# Editing a minibinder against a DUF2716 protein

The starting design is a 90-residue minibinder that rests its second and third helices on a loop-rich surface of its target, a DUF2716 domain-containing protein from Actinomycetes. All structures and binding effects described here are computed, not measured.

Target sequence: MSVETLGYSEHRQVWHRFYADFAFRPSTDRFQWPGISEPSGSVTWSLTALDDDPEYRLDRLVSVVRRGLTACADELYALDWHHDAYRFPTAAKDWPLSPFPDGDYYIYLTPDFRLGTFGHPWEYTLCVFGEALVTAISAELTEVLGEPLRRSA

Starting design: MLRRLIALLEEVRAEPDSALAMVKAHFIGVTEEYLAKEEAGPPSPAARRDMANQLKRNFRFLKKYASPENAAVVDRIEAVVEELVAELRQ

Modelled complex:
Amino acid sequence: MSVETLGYSEHRQVWHRFYADFAFRPSTDRFQWPGISEPSGSVTWSLTALDDDPEYRLDRLVSVVRRGLTACADELYALDWHHDAYRFPTAAKDWPLSPFPDGDYYIYLTPDFRLGTFGHPWEYTLCVFGEALVTAISAELTEVLGEPLRRSA
Amino acid sequence: MLRRLIALLEEVRAEPDSALAMVKAHFIGVTEEYLAKEEAGPPSPAARRDMANQLKRNFRFLKKYASPENAAVVDRIEAVVEELVAELRQ
């Protein structure tokens, strides 16, 4: 299996489910952030540390998240708000998108919607959810990004 | 320079509720917030660095969504952002 762009019907179904399951409310109003109901057990980091040493820290962030996701899943959705969405195997050499929210909400999700990452471009944060993924990468993410901003009970 | 940036950002044409409209609104908002801080007194070195980083991030976001009809104004915004960033990092 290779990276596949979602067809119209699946694209609509996946986004409809994401909006419903996460109560997704995109907004530039900071009082509305993060604009999702963060899953229980999730942990959220600020991405502002990337501003200080972007080449090293960005590469490290991408590596940590991809390794964690690969350890936890064989297949992912990659969602780019207002753009194409993808389905891909974690074994793929080149992944669509990135965990870094490059001007949009970037999301990696397992097909059951229980494990992944939510990148918020305006708050400039990365929310990690799913117990296995949180356990696998929290220590390394904290080394790269500093202490988490918040944890969801 | 901050007021010129806001005026240029207001010239960006974006469909309502689009990603470009959200980038535009956010970029204007953070610029206005910093302008208000500056008018209240000299910002700290940390606030200056944060603003420089926000300018670069928000311009990158704007350029990602820019349509061809906005190309000329995006070029002008880039020039103003580069000058502001250079000044903020002195």

On binder helix 2, Met22, Val23 and His26 pack against a target patch that includes Thr28, Trp33, Trp81 and Trp122, while Glu33 pairs with the target's Arg30. On helix 3, Arg57 and Arg60 form salt bridges with the target's Asp51 and Asp102, and Phe61, Lys64 and Tyr65 lie along the target loop around Gly103. Each round edits the current lead, initially this design, and is compared with it.

## Round 1: N53K

N53K replaces the binder's Asn53, on helix 3, which packs against the target's Asp51. After this edit, the predicted affinity is lower, and it is dropped. Lysine might seem a natural partner for aspartate, but the variant has no reliable pose. One possibility is that a second positive charge fits poorly beside the binder's Arg57.

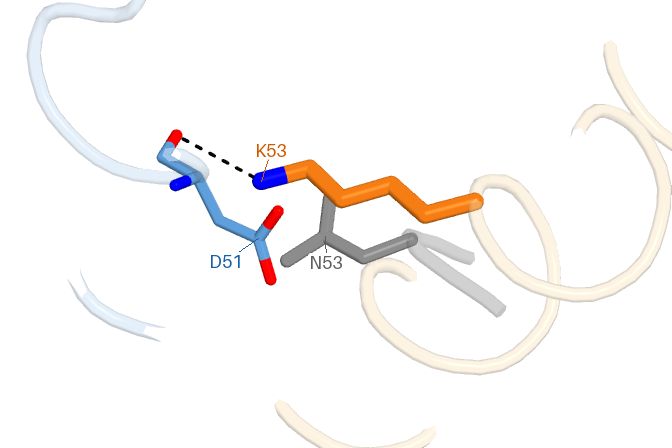
N53K near Asp51, with the old side chain gray, the new one orange and target residues blue. These views use one predicted model apiece and draw its polar contacts as dashes; the text counts only contacts that most of the models share.

## Round 2: R60E

R60E reverses the charge of Arg60, which packs on the target's Phe100 and pairs with Asp102. With this edit, the binder is expected to bind about as tightly, so the lead stays. Glu60 makes no lasting target contact, and the binder's Ala19 loses its backbone hydrogen bond to the target's His82. The Arg60 salt bridge apparently contributes little.

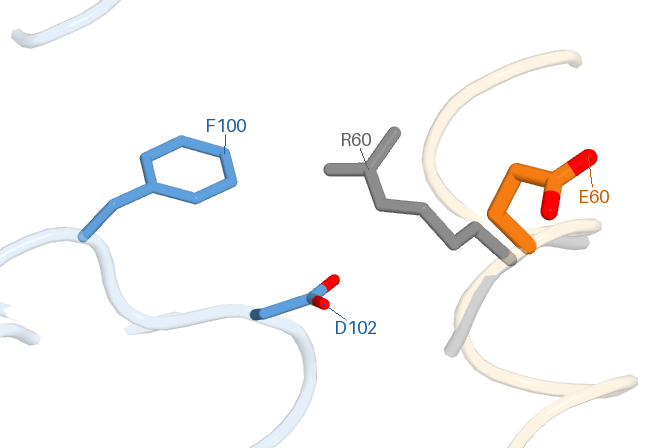
R60E beside the target's Phe100 and Asp102.

## Round 3: R57Q and K64H

Both edits fall on helix 3. Arg57 pairs with the target's Asp51 and packs on Tyr124, while Lys64 hydrogen-bonds to Tyr106 and the backbone of Asp102. The predicted outcome is a less stable complex, and neither edit is kept. The binder's placement becomes uncertain. Losing two long, positive side chains on an acidic surface is a plausible cause, though their shares cannot be separated.

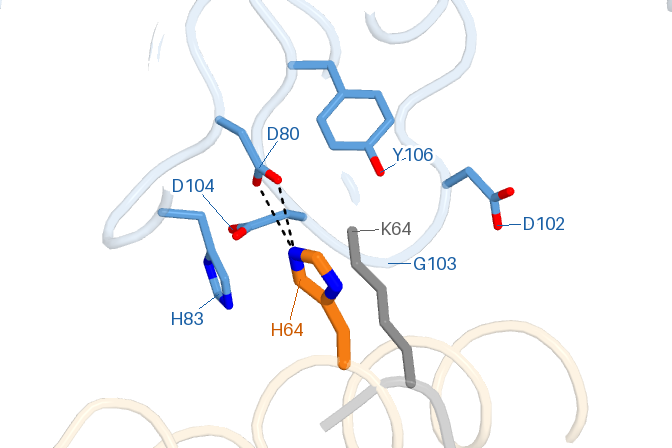
K64H among the target's Asp102, Asp104 and Tyr106.

## Round 4: A25F and R57V

A25F enlarges a helix 2 residue that only grazes the target's Thr28, and R57V replaces the arginine that reaches Asp51 and Tyr124. In predicted binding, the variant is impaired, and it is set aside. No dependable pose emerges. Valine cannot form a salt bridge, and phenylalanine may crowd the space alanine occupied.

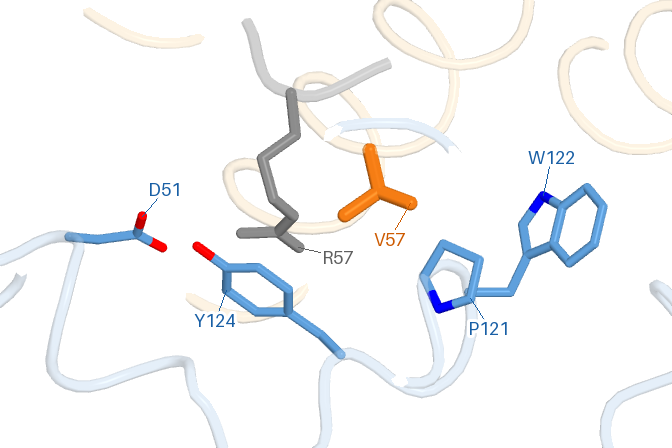
R57V near the target's Asp51 and Tyr124.

## Round 5: H26W and N53Y

Large aromatics replace His26, which packs on the target's Thr28, Trp33 and Trp122, and Asn53, which lies against Asp51. For the modelled complex, this is an affinity-reducing change, so the lead stands. Without a trustworthy pose, excess bulk at either site is only a guess.

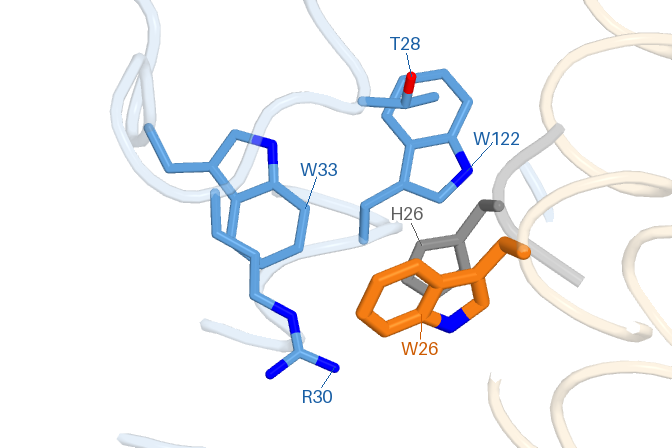
H26W beside the target's Thr28, Trp33 and Trp122.

## Round 6: N53H and R57S

These edits change both binder residues that touch the target's Asp51, with Arg57 also touching Tyr124. After them, the computed affinity is lower, and both are discarded. The binder finds no clear placement. Serine is short and neutral, and histidine probably cannot make up for the missing charge.

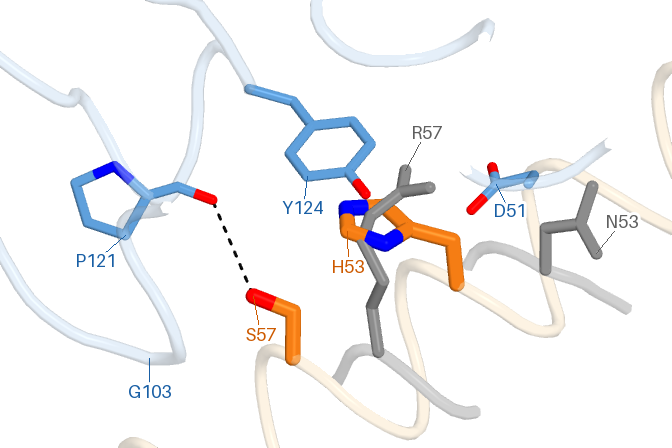
N53H and R57S near the target's Asp51 and Tyr124.

## Round 7: H26S and R57K

H26S removes the ring lying against the target's Trp33 and Trp122, while R57K changes the positive group paired with Asp51. With these edits, the binder is expected to bind less tightly, and the lead is retained. The pose is unresolved. Serine offers little packing surface and lysine lacks arginine's flat, multiply hydrogen-bonding tip, so either could be responsible.

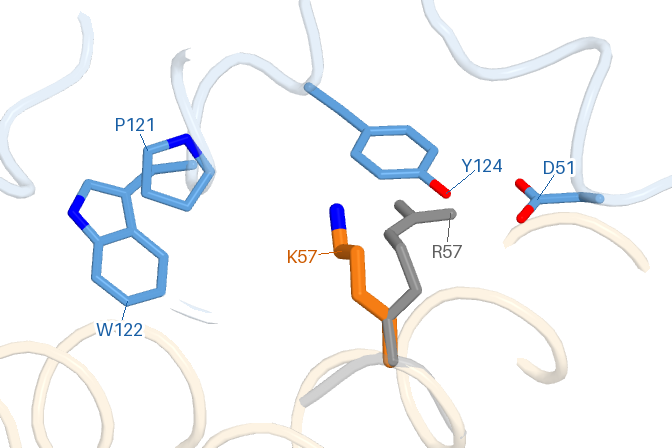
R57K, laid onto the earlier design's pose, near the target's Asp51 and Tyr124.

## Round 8: H26F

H26F exchanges the imidazole resting on the target's Thr28, Trp33 and Trp122 for a phenyl ring. The predicted outcome is a much more stable complex, and this variant becomes the current lead.

Phe26 touches the same three residues, so the gain may come from a less polar ring that is easier to bury against tryptophans. It comes even though Ala19 loses its backbone hydrogen bond to the target's His82 and Met22 loses contact with the target's Pro26 and Ser27.

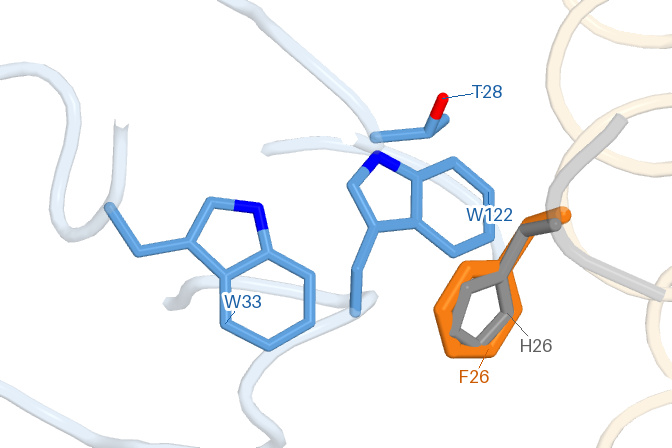
H26F against the target's Thr28, Trp33 and Trp122.

## Round 9: K64Y

K64Y replaces a lysine that, in the current lead, forms a salt bridge with the target's Asp102 and hydrogen-bonds to its backbone and to Tyr106. In predicted binding, the variant is severely impaired, and it is rejected. No reliable pose remains. This single edit suggests that the site needs lysine's flexible reach and charged tip, which a rigid, neutral ring cannot supply.

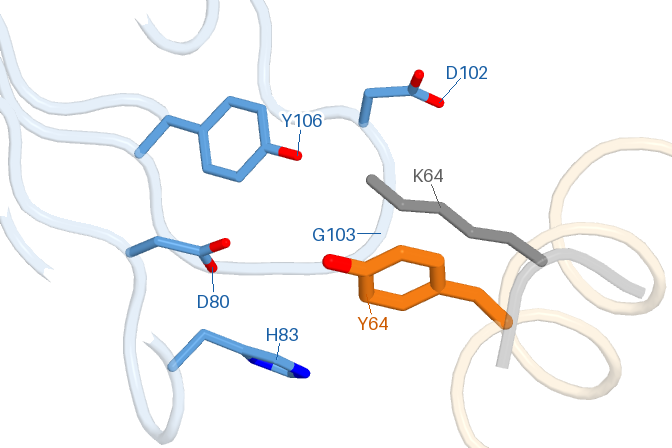
K64Y near the target's Asp102 and Tyr106.

## Round 10: A19K and Y65E

Charges replace Ala19, which packs on the target's His82 from helix 2, and Tyr65, which packs on His83 and Gly103 from helix 3. For the modelled complex, this is a strongly affinity-reducing change, and it is not carried forward.

Lys19 packs on the target's Trp81 and His82, hydrogen-bonds to the Trp81 backbone and pairs with Asp104. Glu65 hydrogen-bonds to His83 but sits near the like charge of Asp104. The binder also loses the Lys64 salt bridge and a backbone hydrogen bond from Asp17 to His82. Repulsion and lost aromatic packing may outweigh the new contacts, although neither edit is tested alone.

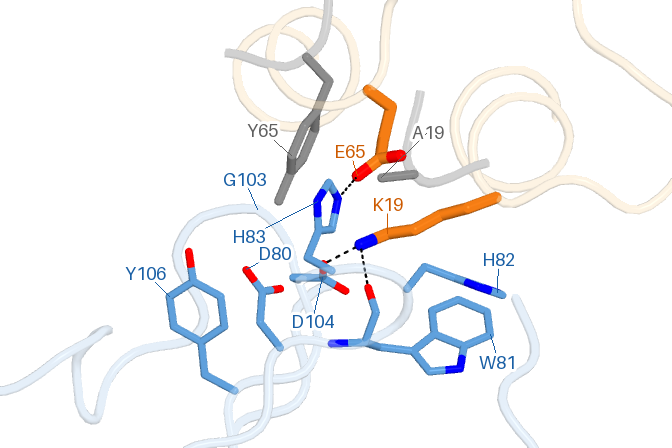
A19K and Y65E around the target's Trp81, His82, His83 and Asp104.

## Round 11: N53H and R57V

These edits replace Asn53 and Arg57, the binder's contacts with the target's Asp51. After them, the predicted affinity is far lower, so the lead stays.

The binder shifts, putting His53 on the target's Tyr124 and Val57 on Pro121. Its Gln54 and Asn58 gain hydrogen bonds to Trp122, but Lys64 loses its bond to the Asp102 backbone. The Asp51 contacts may help hold helix 3 in register.

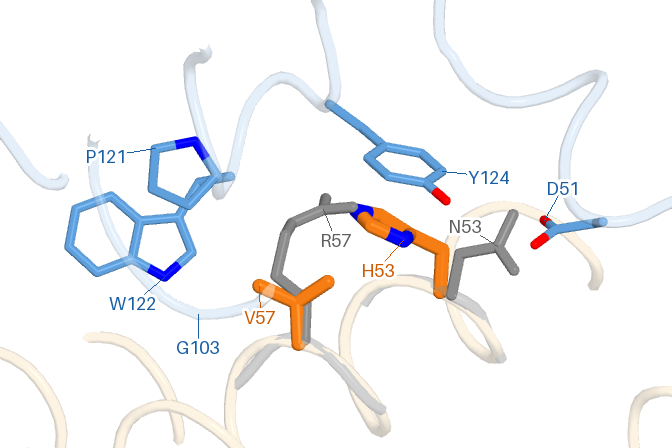
R57V and N53H near the target's Asp51, Pro121 and Tyr124, with the old binder laid onto the new pose.

## Round 12: A19L and R57E

A19L enlarges the alanine against the target's His82, and R57E reverses the charge paired with Asp51. With these edits, the binder is expected to bind much less tightly, and both are dropped. Its position is again uncertain. Repulsion between Glu57 and Asp51 is a likely contributor, while leucine's effect is unknown.

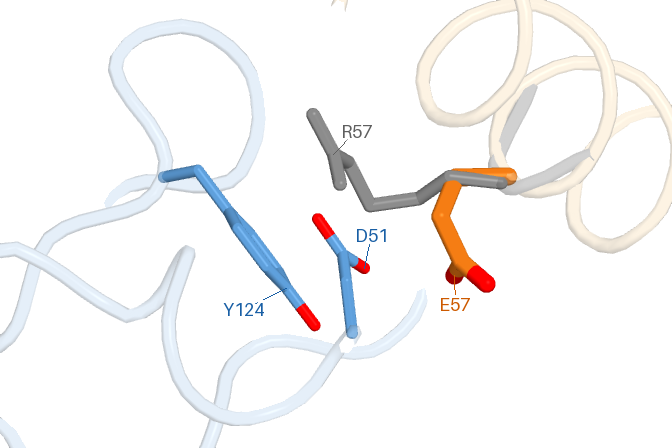
R57E, laid onto the earlier design's pose, near the target's Asp51 and Tyr124.

## Round 13: E33S and K64N

Short, neutral residues replace Glu33, which pairs with the target's Arg30, and Lys64, which engages Asp102 and Tyr106. The predicted outcome is a greatly destabilized complex, and the lead stands. The variant has no dependable pose, perhaps because each helix gives up a salt bridge. Since K64Y alone also fares badly, this says little about Glu33.

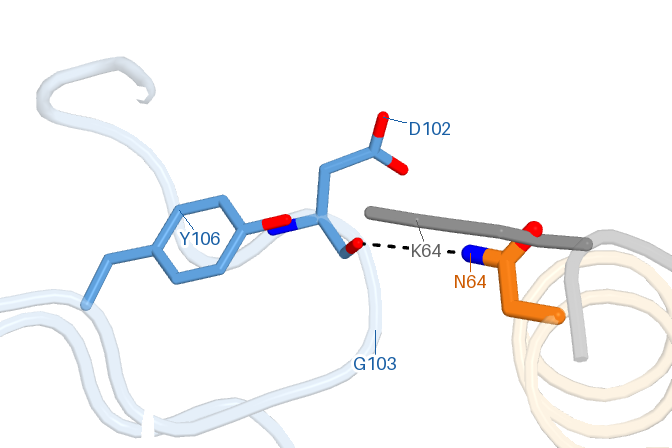
K64N near the target's Asp102 and Tyr106.

## Round 14: F26H and K37L

F26H restores histidine where Phe26 packs on the target's Thr28, Trp33 and Trp122. K37L replaces a helix 2 lysine that has no lasting target contact. In predicted binding, the variant is improved, and it becomes the current lead with both edits.

His26 keeps the same partners, Met22 regains the target's Ser27, and Leu37 makes no stable contact. The new lead differs from the starting design only by K37L, so that edit accounts for the gain over the start. The contacts do not explain why, though leucine might steady the binder's fold. Phe26 combined with Leu37 is untested.

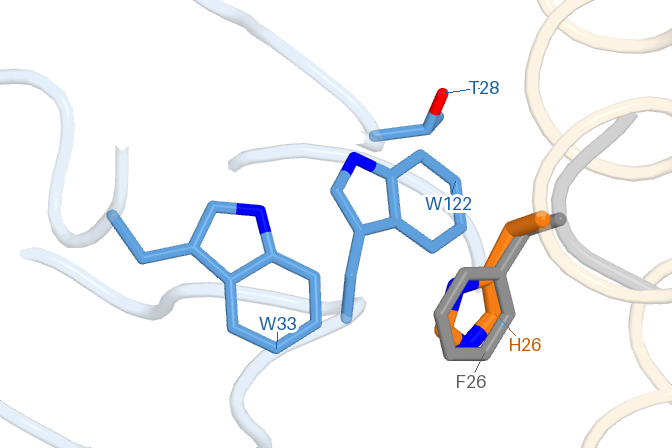
F26H against the target's Thr28, Trp33 and Trp122.

## Round 15: F61Y and S67G

F61Y adds a hydroxyl to the helix 3 ring that packs on the target's Asp102 and Gly103. S67G changes a binder loop residue with no persistent target contact. For the modelled complex, this is an affinity-enhancing change, and both edits are kept.

Tyr61 preserves the packing, and also touches the target's Pro121 and hydrogen-bonds to its backbone. Gly67 makes no lasting contact. The new hydrogen bond is an attractive explanation, but glycine could also ease the loop's geometry.

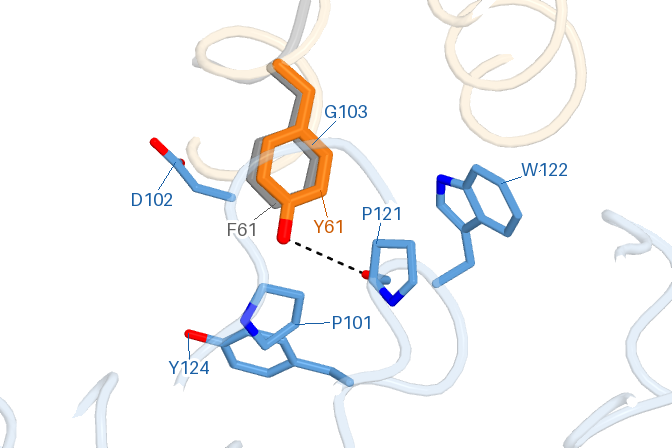
F61Y among the target's Asp102, Gly103 and Pro121.

## What the target wants from a binder

The best design overall carries K37L, F61Y and S67G. It is predicted to bind far better than the starting design, with a confidently modelled interface.

Final design: MLRRLIALLEEVRAEPDSALAMVKAHFIGVTEEYLALEEAGPPSPAARRDMANQLKRNFRYLKKYAGPENAAVVDRIEAVVEELVAELRQ

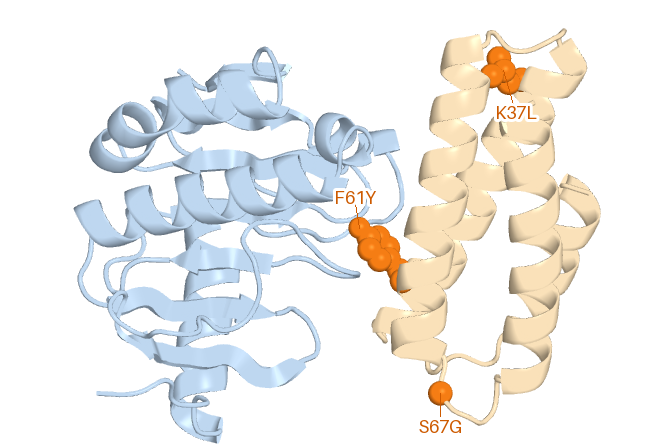
The final complex, with the target pale blue, the binder pale orange and side chains that differ from the start as orange spheres.

On helix 2, the predictions favor a single aromatic ring, histidine or phenylalanine, at position 26 against the target's Trp33 and Trp122. Met22 packs alongside, Ala19 rests on His82, and Glu33 pairs with Arg30. Leucine is favored over lysine at position 37 in the His26 background, despite making no steady contact.

On helix 3, they favor long, positive side chains: Lys64 for the target's Asp102 and Tyr106, and Arg57, beside a small Asn53, for Asp51. Every variant lacking Arg57 fares worse, although each carries a second edit. Tyrosines at 61 and 65 cover the target's Gly103 loop, with Tyr61 also reaching the Pro121 backbone. Arg60 appears dispensable.

The predictions argue against lysine at 53 and tyrosine at 64. Less directly, they also disfavor acids at 57 or 65, near the target's aspartates, and tryptophan or serine at 26.